# Mutating a nanobody against a phage terminase small subunit

A glutamine on one of the target's helices sits among the nanobody's CDR1 and CDR2 residues, trading hydrogen bonds with both loops. The target is a P27 family phage terminase small subunit from Bacillota, possibly just one domain. All structures and binding effects here are computed, not measured.

Target: MAKINLSEKAKEILELAQKQGVEQNFLFVTTFKRYQVQLKILHDLEIKLNEMGALVTKEYVKGRANVYTNPAINSYNKTADSANRTASTLMKIITQLKDVSLEVDTDWEM

Starting nanobody: QVQLQESGGGLVAAGGSLRLSCAASGNVFSIVSVGWYRQAPGKERELVASINSRGRTNYADSVKGRFTISRDNAKNTVYLAMASLKPEDTAVYYCAALSLEYDDDGFIIIGLEFYWGQGTQVTVSS

Co-folded model of the target and the binder:
Amino acid sequence: MAKINLSEKAKEILELAQKQGVEQNFLFVTTFKRYQVQLKILHDLEIKLNEMGALVTKEYVKGRANVYTNPAINSYNKTADSANRTASTLMKIITQLKDVSLEVDTDWEM
Amino acid sequence: QVQLQESGGGLVAAGGSLRLSCAASGNVFSIVSVGWYRQAPGKERELVASINSRGRTNYADSVKGRFTISRDNAKNTVYLAMASLKPEDTAVYYCAALSLEYDDDGFIIIGLEFYWGQGTQVTVSS
Repeated sequence: MAKINLSEKAKEILELAQKQGVEQNFLFVTTFKRYQVQLKILHDLEIKLNEMGALVTKEYVKGRANVYTNPAINSYNKTADSANRTASTLMKIITQLKDVSLEVDTDWEM
Repeated sequence: QVQLQESGGGLVAAGGSLRLSCAASGNVFSIVSVGWYRQAPGKERELVASINSRGRTNYADSVKGRFTISRDNAKNTVYLAMASLKPEDTAVYYCAALSLEYDDDGFIIIGLEFYWGQGTQVTVSS
């Protein structure tokens, strides 16, 4: 099964922060770690959903089974929304730090 | 896991110079950035200078023009050359490496972690 490129998005954000020289900023680092936790949660929930499916059967009364939405779908959707907001926050942090960079130095490549 | 060892601190007269070294060992290939921080008594730890794996450097306004950060990749060592030292520069100086952490198969980034040295004292006498 093809893996989701969750780490690729995170890698792209980190590379942008490095291009702007802001990766050491504490707010960036703590927000990035939160993003990674959210991506890990999404990964684990995807595995669970693939194993169990979107609908699950519960039996409240013996001999009668009802079909309900898998609770992992709700958790997945909420975590995905939170991860999207965290990614947007990371981009705002990078943009704001770019505007107040301590120093820009491009000569290292030599 | 990354280990950092600072050296080069000491007592110096105002106007003098020192060079701090930060030698990295362990999983050095995962280091994306190294920064020098300082903490004076009663104050918060602050970033003084940083150099990342793309070669970009940054300096705090208070040290710009006096401090220079550099890297020797062969020795896995980052240096902080400090010149024109002032009593206000007195602090414990810490090296910090920002490192990527991957899962066991190396596919998914599972963390971005700071690793810190033990610190080296710089005291600038008036």

Numbering is sequential along each chain, not an antibody scheme. Mutations are always in the nanobody, and each candidate is built from the current lead.

## Alanine in place of Tyr59, methionine in place of Leu98, isoleucine in place of Phe107, serine in place of Glu113

CDR2's Tyr59 touches target Glu103. In CDR3, Leu98 meets target Glu23 and Val29, Phe107's backbone hydrogen-bonds to target Ser7, and Glu113 pairs with target Lys33. Is predicted binding weaker or stronger?

Far weaker, with no reliable pose. Losing the salt bridge may contribute, but no mutation is isolated.

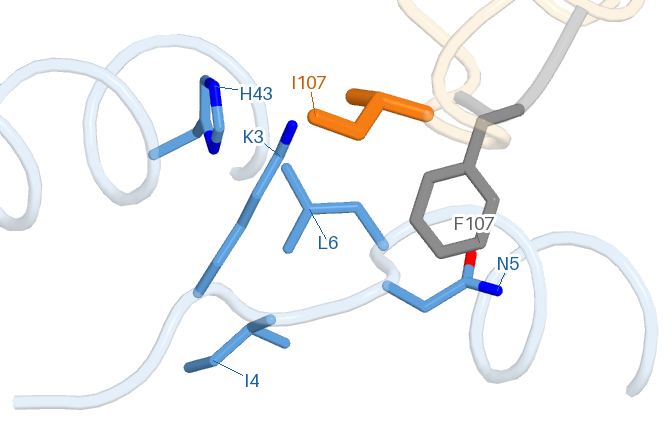
Isoleucine in place of Phe107 near target Leu6 and His43, with old side chains gray, new ones orange and target residues blue. Each close-up shows one of several predicted models, with close polar atoms joined by dashes; only those that persist from model to model count as bonds in the text.

## Tyrosine in place of Val32

This CDR1 valine hydrogen-bonds through its backbone to target Gln18. Is the modelled binder better, worse or equivalent?

Much worse, and it finds no convincing placement. The ring is probably too bulky beside the helix.

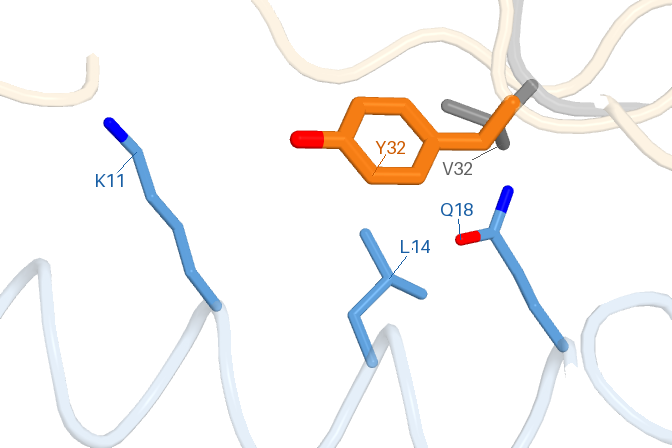
Tyrosine in place of Val32, with target Leu14 and Gln18.

## Tyrosine in place of Asn52

CDR2's Asn52 hydrogen-bonds to the target's Gln18 backbone and Glu23. How does predicted binding stack up against the lead?

Far behind, without a dependable pose. Tyrosine likely cannot reproduce the compact amide's bridging bonds.

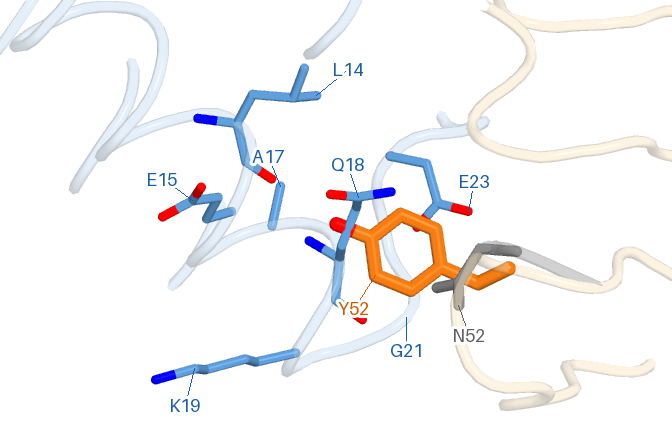
Tyrosine in place of Asn52, overlaid on the earlier pose by target Gln18 and Glu23.

## Isoleucine in place of Val28

Val28, in CDR1, has no lasting target contact. What is the computed effect on binding?

Favourable, making this the current lead. Isoleucine has no lasting contact either, so the interface does not explain the gain.

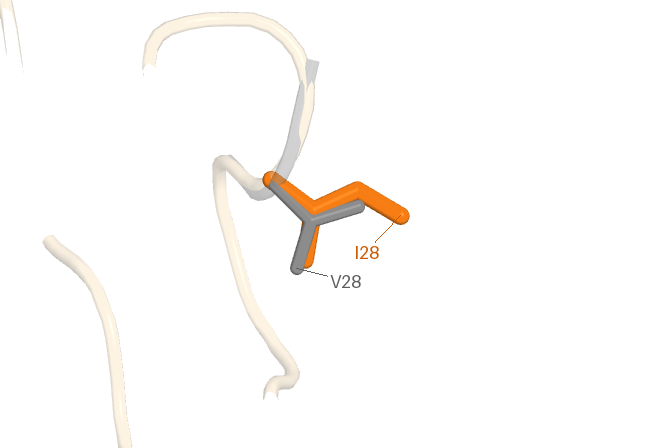
Isoleucine in place of Val28, with no target residue close enough to draw.

## Histidine in place of Val32, aspartate in place of Tyr102, tyrosine in place of Leu112, glycine in place of Phe114

Val32 bonds to target Gln18. In CDR3, Tyr102 grazes target Ser7 and Lys11, while Leu112 and Phe114 flank target Val29. Should we expect weaker or stronger binding?

Far weaker, with no trustworthy pose. A ring at 32 and lost hydrophobic packing are both plausible causes.

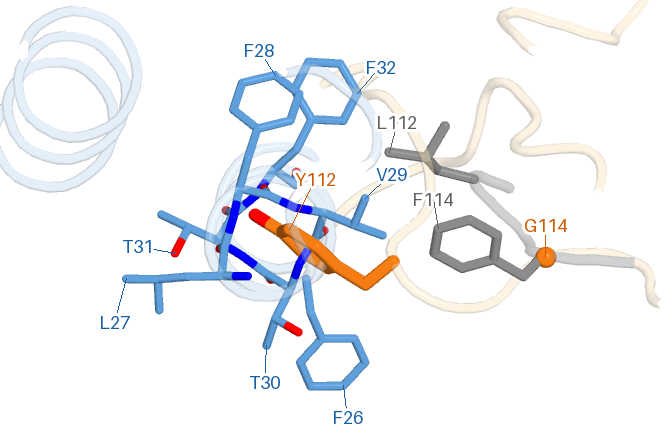
Tyrosine in place of Leu112 and glycine in place of Phe114, overlaid on the earlier pose near target Val29 and Phe32.

## Tyrosine in place of Val32, threonine in place of Ser33, aspartate in place of Arg54, aspartate in place of Tyr102

Val32 and CDR2's Arg54 touch target Gln18, CDR1's Ser33 bonds to target Glu23 and Gln24, and Tyr102 is peripheral. Better, worse or equivalent in the prediction?

Much worse. The nanobody docks differently, with Tyr32 at target Asn50 and Asp102 pairing with target Lys9. These contacts apparently cannot replace the originals.

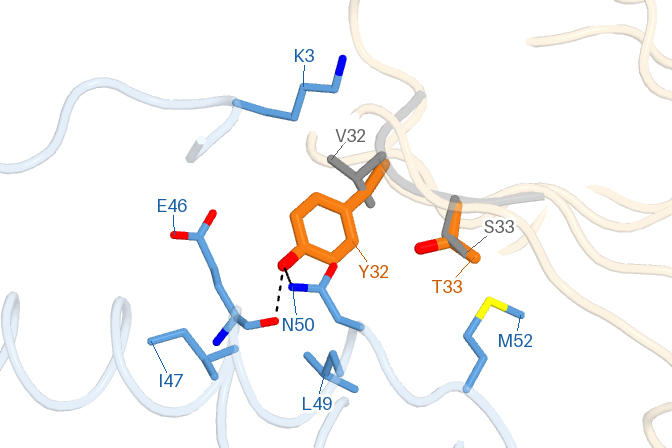
Tyrosine in place of Val32 and threonine in place of Ser33 near target Asn50 and Met52, with the old binder overlaid on the new pose.

## Tyrosine in place of Val32, lysine in place of Arg56, phenylalanine in place of Leu112, tyrosine in place of Glu113

These residues contact the target's Gln18, Lys19 backbone, Val29 and Lys33, respectively. Where does this candidate stand on modelled binding?

Behind the lead. The pose changes, Phe112 meets target Leu49 and Tyr76, and the salt bridge disappears. Tyr32 is again a suspect.

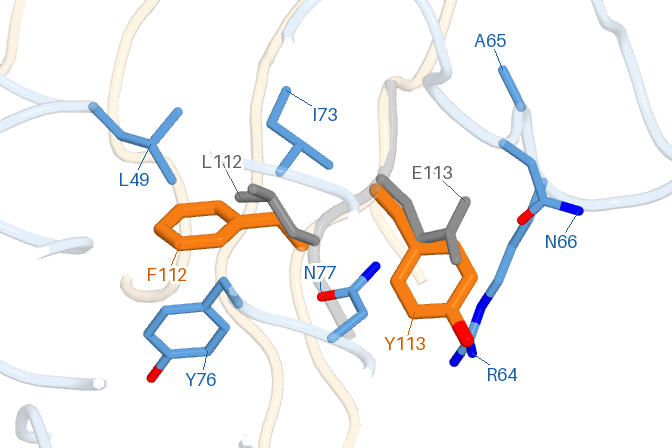
Phenylalanine in place of Leu112 and tyrosine in place of Glu113 near target Leu49 and Tyr76, with the old binder overlaid on the new pose.

## Glutamine in place of Ser53, arginine in place of Ala96, glutamate in place of Asp105, arginine in place of Phe107

CDR2's Ser53 hydrogen-bonds to target Gln18. In CDR3, Ala96 and Asp105 only brush the target, while Phe107 rests against target Lys3, Leu6 and His43. How is predicted binding affected?

It suffers badly. Arg96 bonds to target Gln24, but Gln53 lacks serine's bond, Arg107 lacks the ring's packing, and Leu98 and Leu112 leave target Val29. These losses probably outweigh the gain.

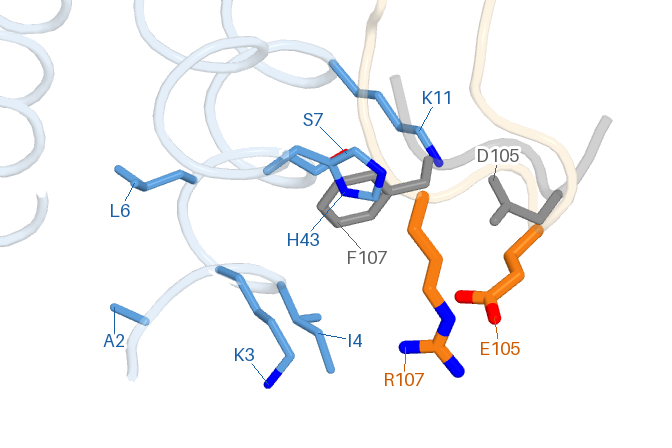
Arginine in place of Phe107 and glutamate in place of Asp105, near target Lys3 and Ser7.

## Arginine in place of Tyr102

Tyr102 lightly touches target Ser7 and Lys11. Is computed binding weaker or stronger?

Weaker. Arginine makes no lasting contact, and the pose shifts, bringing Leu112 against target Leu14. Repulsion from target Lys11 is possible in this setting.

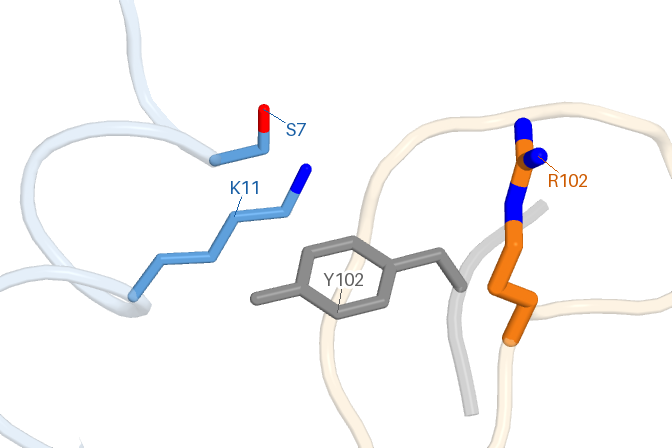
Arginine in place of Tyr102, with target Ser7 and Lys11.

## Glutamate in place of Gly106

This CDR3 glycine has no persistent target contact. Do you expect a better, worse or equivalent binder?

Worse, by prediction. Glutamate gains no partner, and Leu100 leaves target Leu14. The loop may need glycine's flexibility.

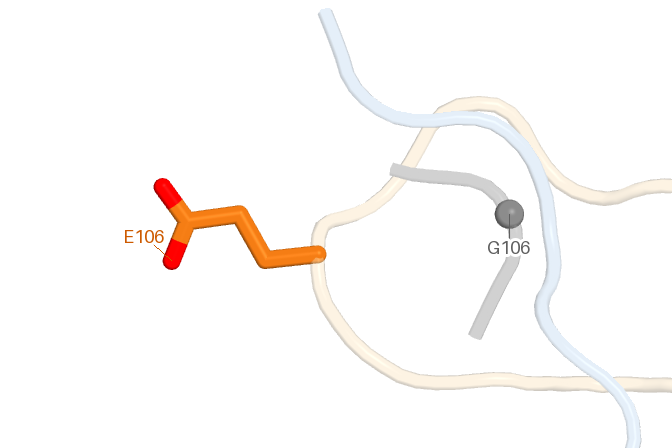
Glutamate in place of Gly106, with the old binder overlaid on the new pose and no target residue nearby.

## Histidine in place of Asn58, serine in place of Leu98, leucine in place of Phe107, leucine in place of Ile109

CDR2's Asn58 skims target Gly21. Leu98, Phe107 and Ile109 lean on target Val29, Leu6 and Phe32, respectively. How does predicted binding compare with the lead's?

Far behind, with no credible pose. Serine may leave a hydrophobic gap at 98, though it is not tested alone.

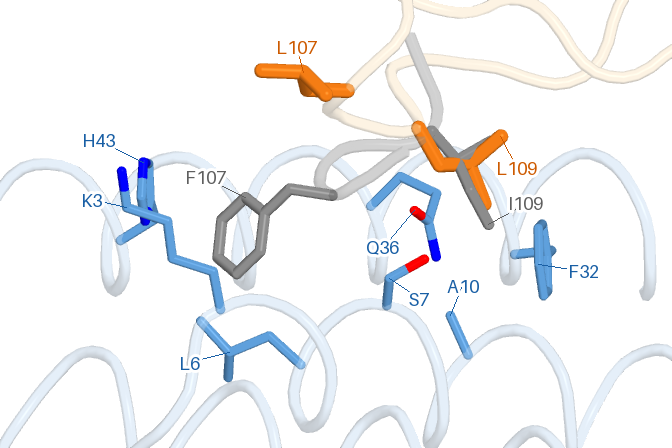
Leucine in place of both Ile109 and Phe107, overlaid on the earlier pose near target Leu6 and Phe32.

## Isoleucine in place of Val32, tyrosine in place of Arg54, valine in place of Leu100, threonine in place of Ile110

Val32 and Arg54 meet target Gln18, with the arginine near positively charged target Lys19. In CDR3, Leu100 touches target Leu14, and Ile110 has no regular partner. What happens to modelled binding?

It improves, and all four mutations enter the lead. Ile32 keeps the backbone bond and adds packing on target Leu14 and Gln18. Tyr54 retains arginine's packing without the charge repulsion, and framework Trp116 reaches target Phe26. Any of these could help.

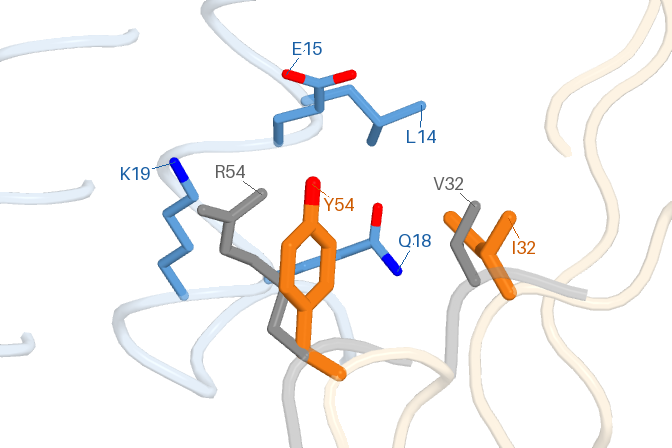
Tyrosine in place of Arg54 and isoleucine in place of Val32, with target Leu14, Gln18 and Lys19.

## Valine in place of Ile28, valine in place of Ile32, arginine in place of Tyr54, isoleucine in place of Thr110

Ile32 and Tyr54 sit against the target's Gln18 helix, Thr110 grazes target Gln36, and Ile28 stays clear. Is the prediction weaker or stronger binding?

Far weaker, with no reliable pose. These reversions suggest that the removed residues matter as a group, at least alongside Val100.

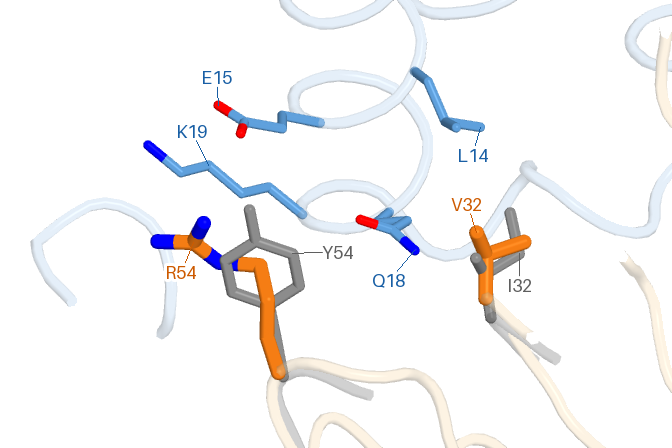
Valine in place of Ile32 and arginine in place of Tyr54, with target Leu14, Gln18 and Lys19.

## Isoleucine in place of Val100, leucine in place of Tyr102, serine in place of Phe107, isoleucine in place of Thr110

These CDR3 residues touch target Leu14, Lys11, Ser7 and Gln36, respectively, the last only lightly. Is the computed binder better, worse or equivalent?

About equivalent, so the lead stays. Packing thins, but Ser107's backbone bonds to target Ser7 and Lys11, and Tyr54 bonds to target Glu15, perhaps compensating.

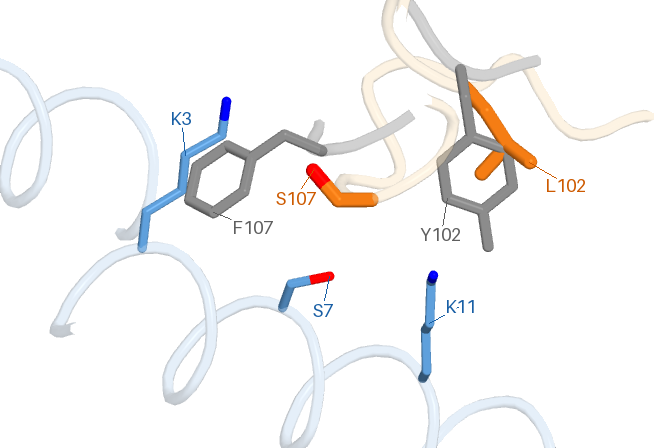
Serine in place of Phe107 and leucine in place of Tyr102 near target Ser7 and Lys11, with the old binder overlaid on the new pose.

## Isoleucine in place of Thr57, arginine in place of Tyr102, serine in place of Phe107, proline in place of Ile109

CDR2's Thr57 has no stable partner. Tyr102 touches target Lys11, Phe107 meets target Lys3 and Ser7, and Ile109 contacts target Phe32 and Gln36. How does this stack up on predicted binding?

Ahead, and it becomes the lead. In a shifted pose, Ile57 and Gly55 form backbone bonds with the backbone of target Glu103 and Asp105, as neighbouring strands do. Pro109 nestles against target Ala10, Lys11, Leu14 and Phe32. Arg102 and Ser107 make only glancing contact, so the strand pairing and proline packing are likelier explanations, though neither is isolated.

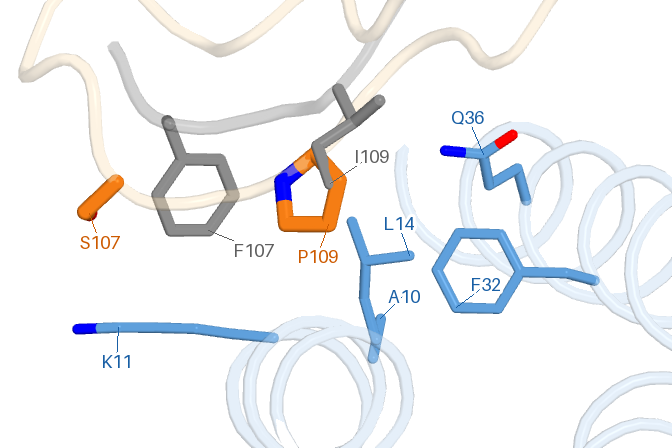
Proline in place of Ile109 and serine in place of Phe107 near target Lys11, Leu14 and Phe32, with the old binder overlaid on the new pose.

## Threonine in place of Ser53

Ser53 hydrogen-bonds to target Gln18 and touches target Trp108. What is the expected effect on binding?

Roughly neutral, so serine stays. Threonine keeps the bond, presumably through its own hydroxyl, and the packing, although some framework contacts lapse.

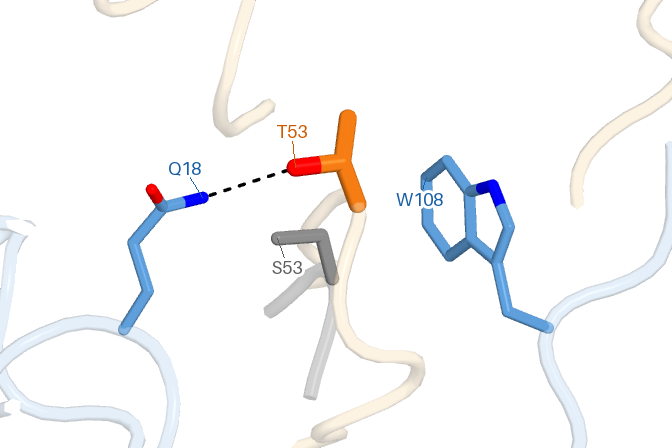
Threonine in place of Ser53, with target Gln18 and Trp108.

## What the predictions favor

The best design carries Ile28, Ile32, Tyr54, Ile57, Val100, Arg102, Ser107, Pro109 and Thr110. It is predicted to bind far better than the start, with moderate confidence in its interface.

Final nanobody: QVQLQESGGGLVAAGGSLRLSCAASGNIFSIISVGWYRQAPGKERELVASINSYGRINYADSVKGRFTISRDNAKNTVYLAMASLKPEDTAVYYCAALSVERDDDGSIPTGLEFYWGQGTQVTVSS

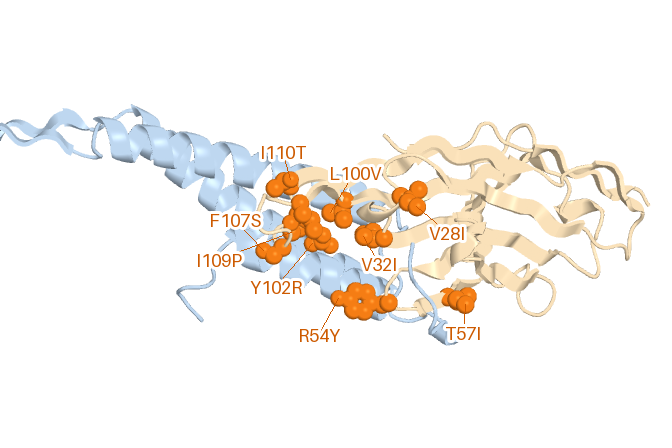
The final complex, with the target pale blue, the nanobody pale orange and mutated side chains as orange spheres.

Around target Gln18, Glu23 and Gln24, the predictions favor compact hydrogen bonders: the nanobody's Ser33, Asn52 and serine or threonine at 53. Beside them, a branched aliphatic residue suits 32, and uncharged tyrosine suits 54.

The target's Leu14, Phe26, Val29 and Phe32 take hydrophobic partners, supplied by nanobody Leu98, Pro109, Leu112, Phe114 and Trp116, with Glu113 countering target Lys33. The target's short strand pairs with the CDR2 backbone, while framework Arg71 forms a salt bridge with target Asp105 and rests against target Trp108.

The predictions argue against rings at 32, tyrosine at 52 and glutamate at 106. Arginine at 102 is unfavourable alone yet tolerated in the final combination, so it needs judging in context.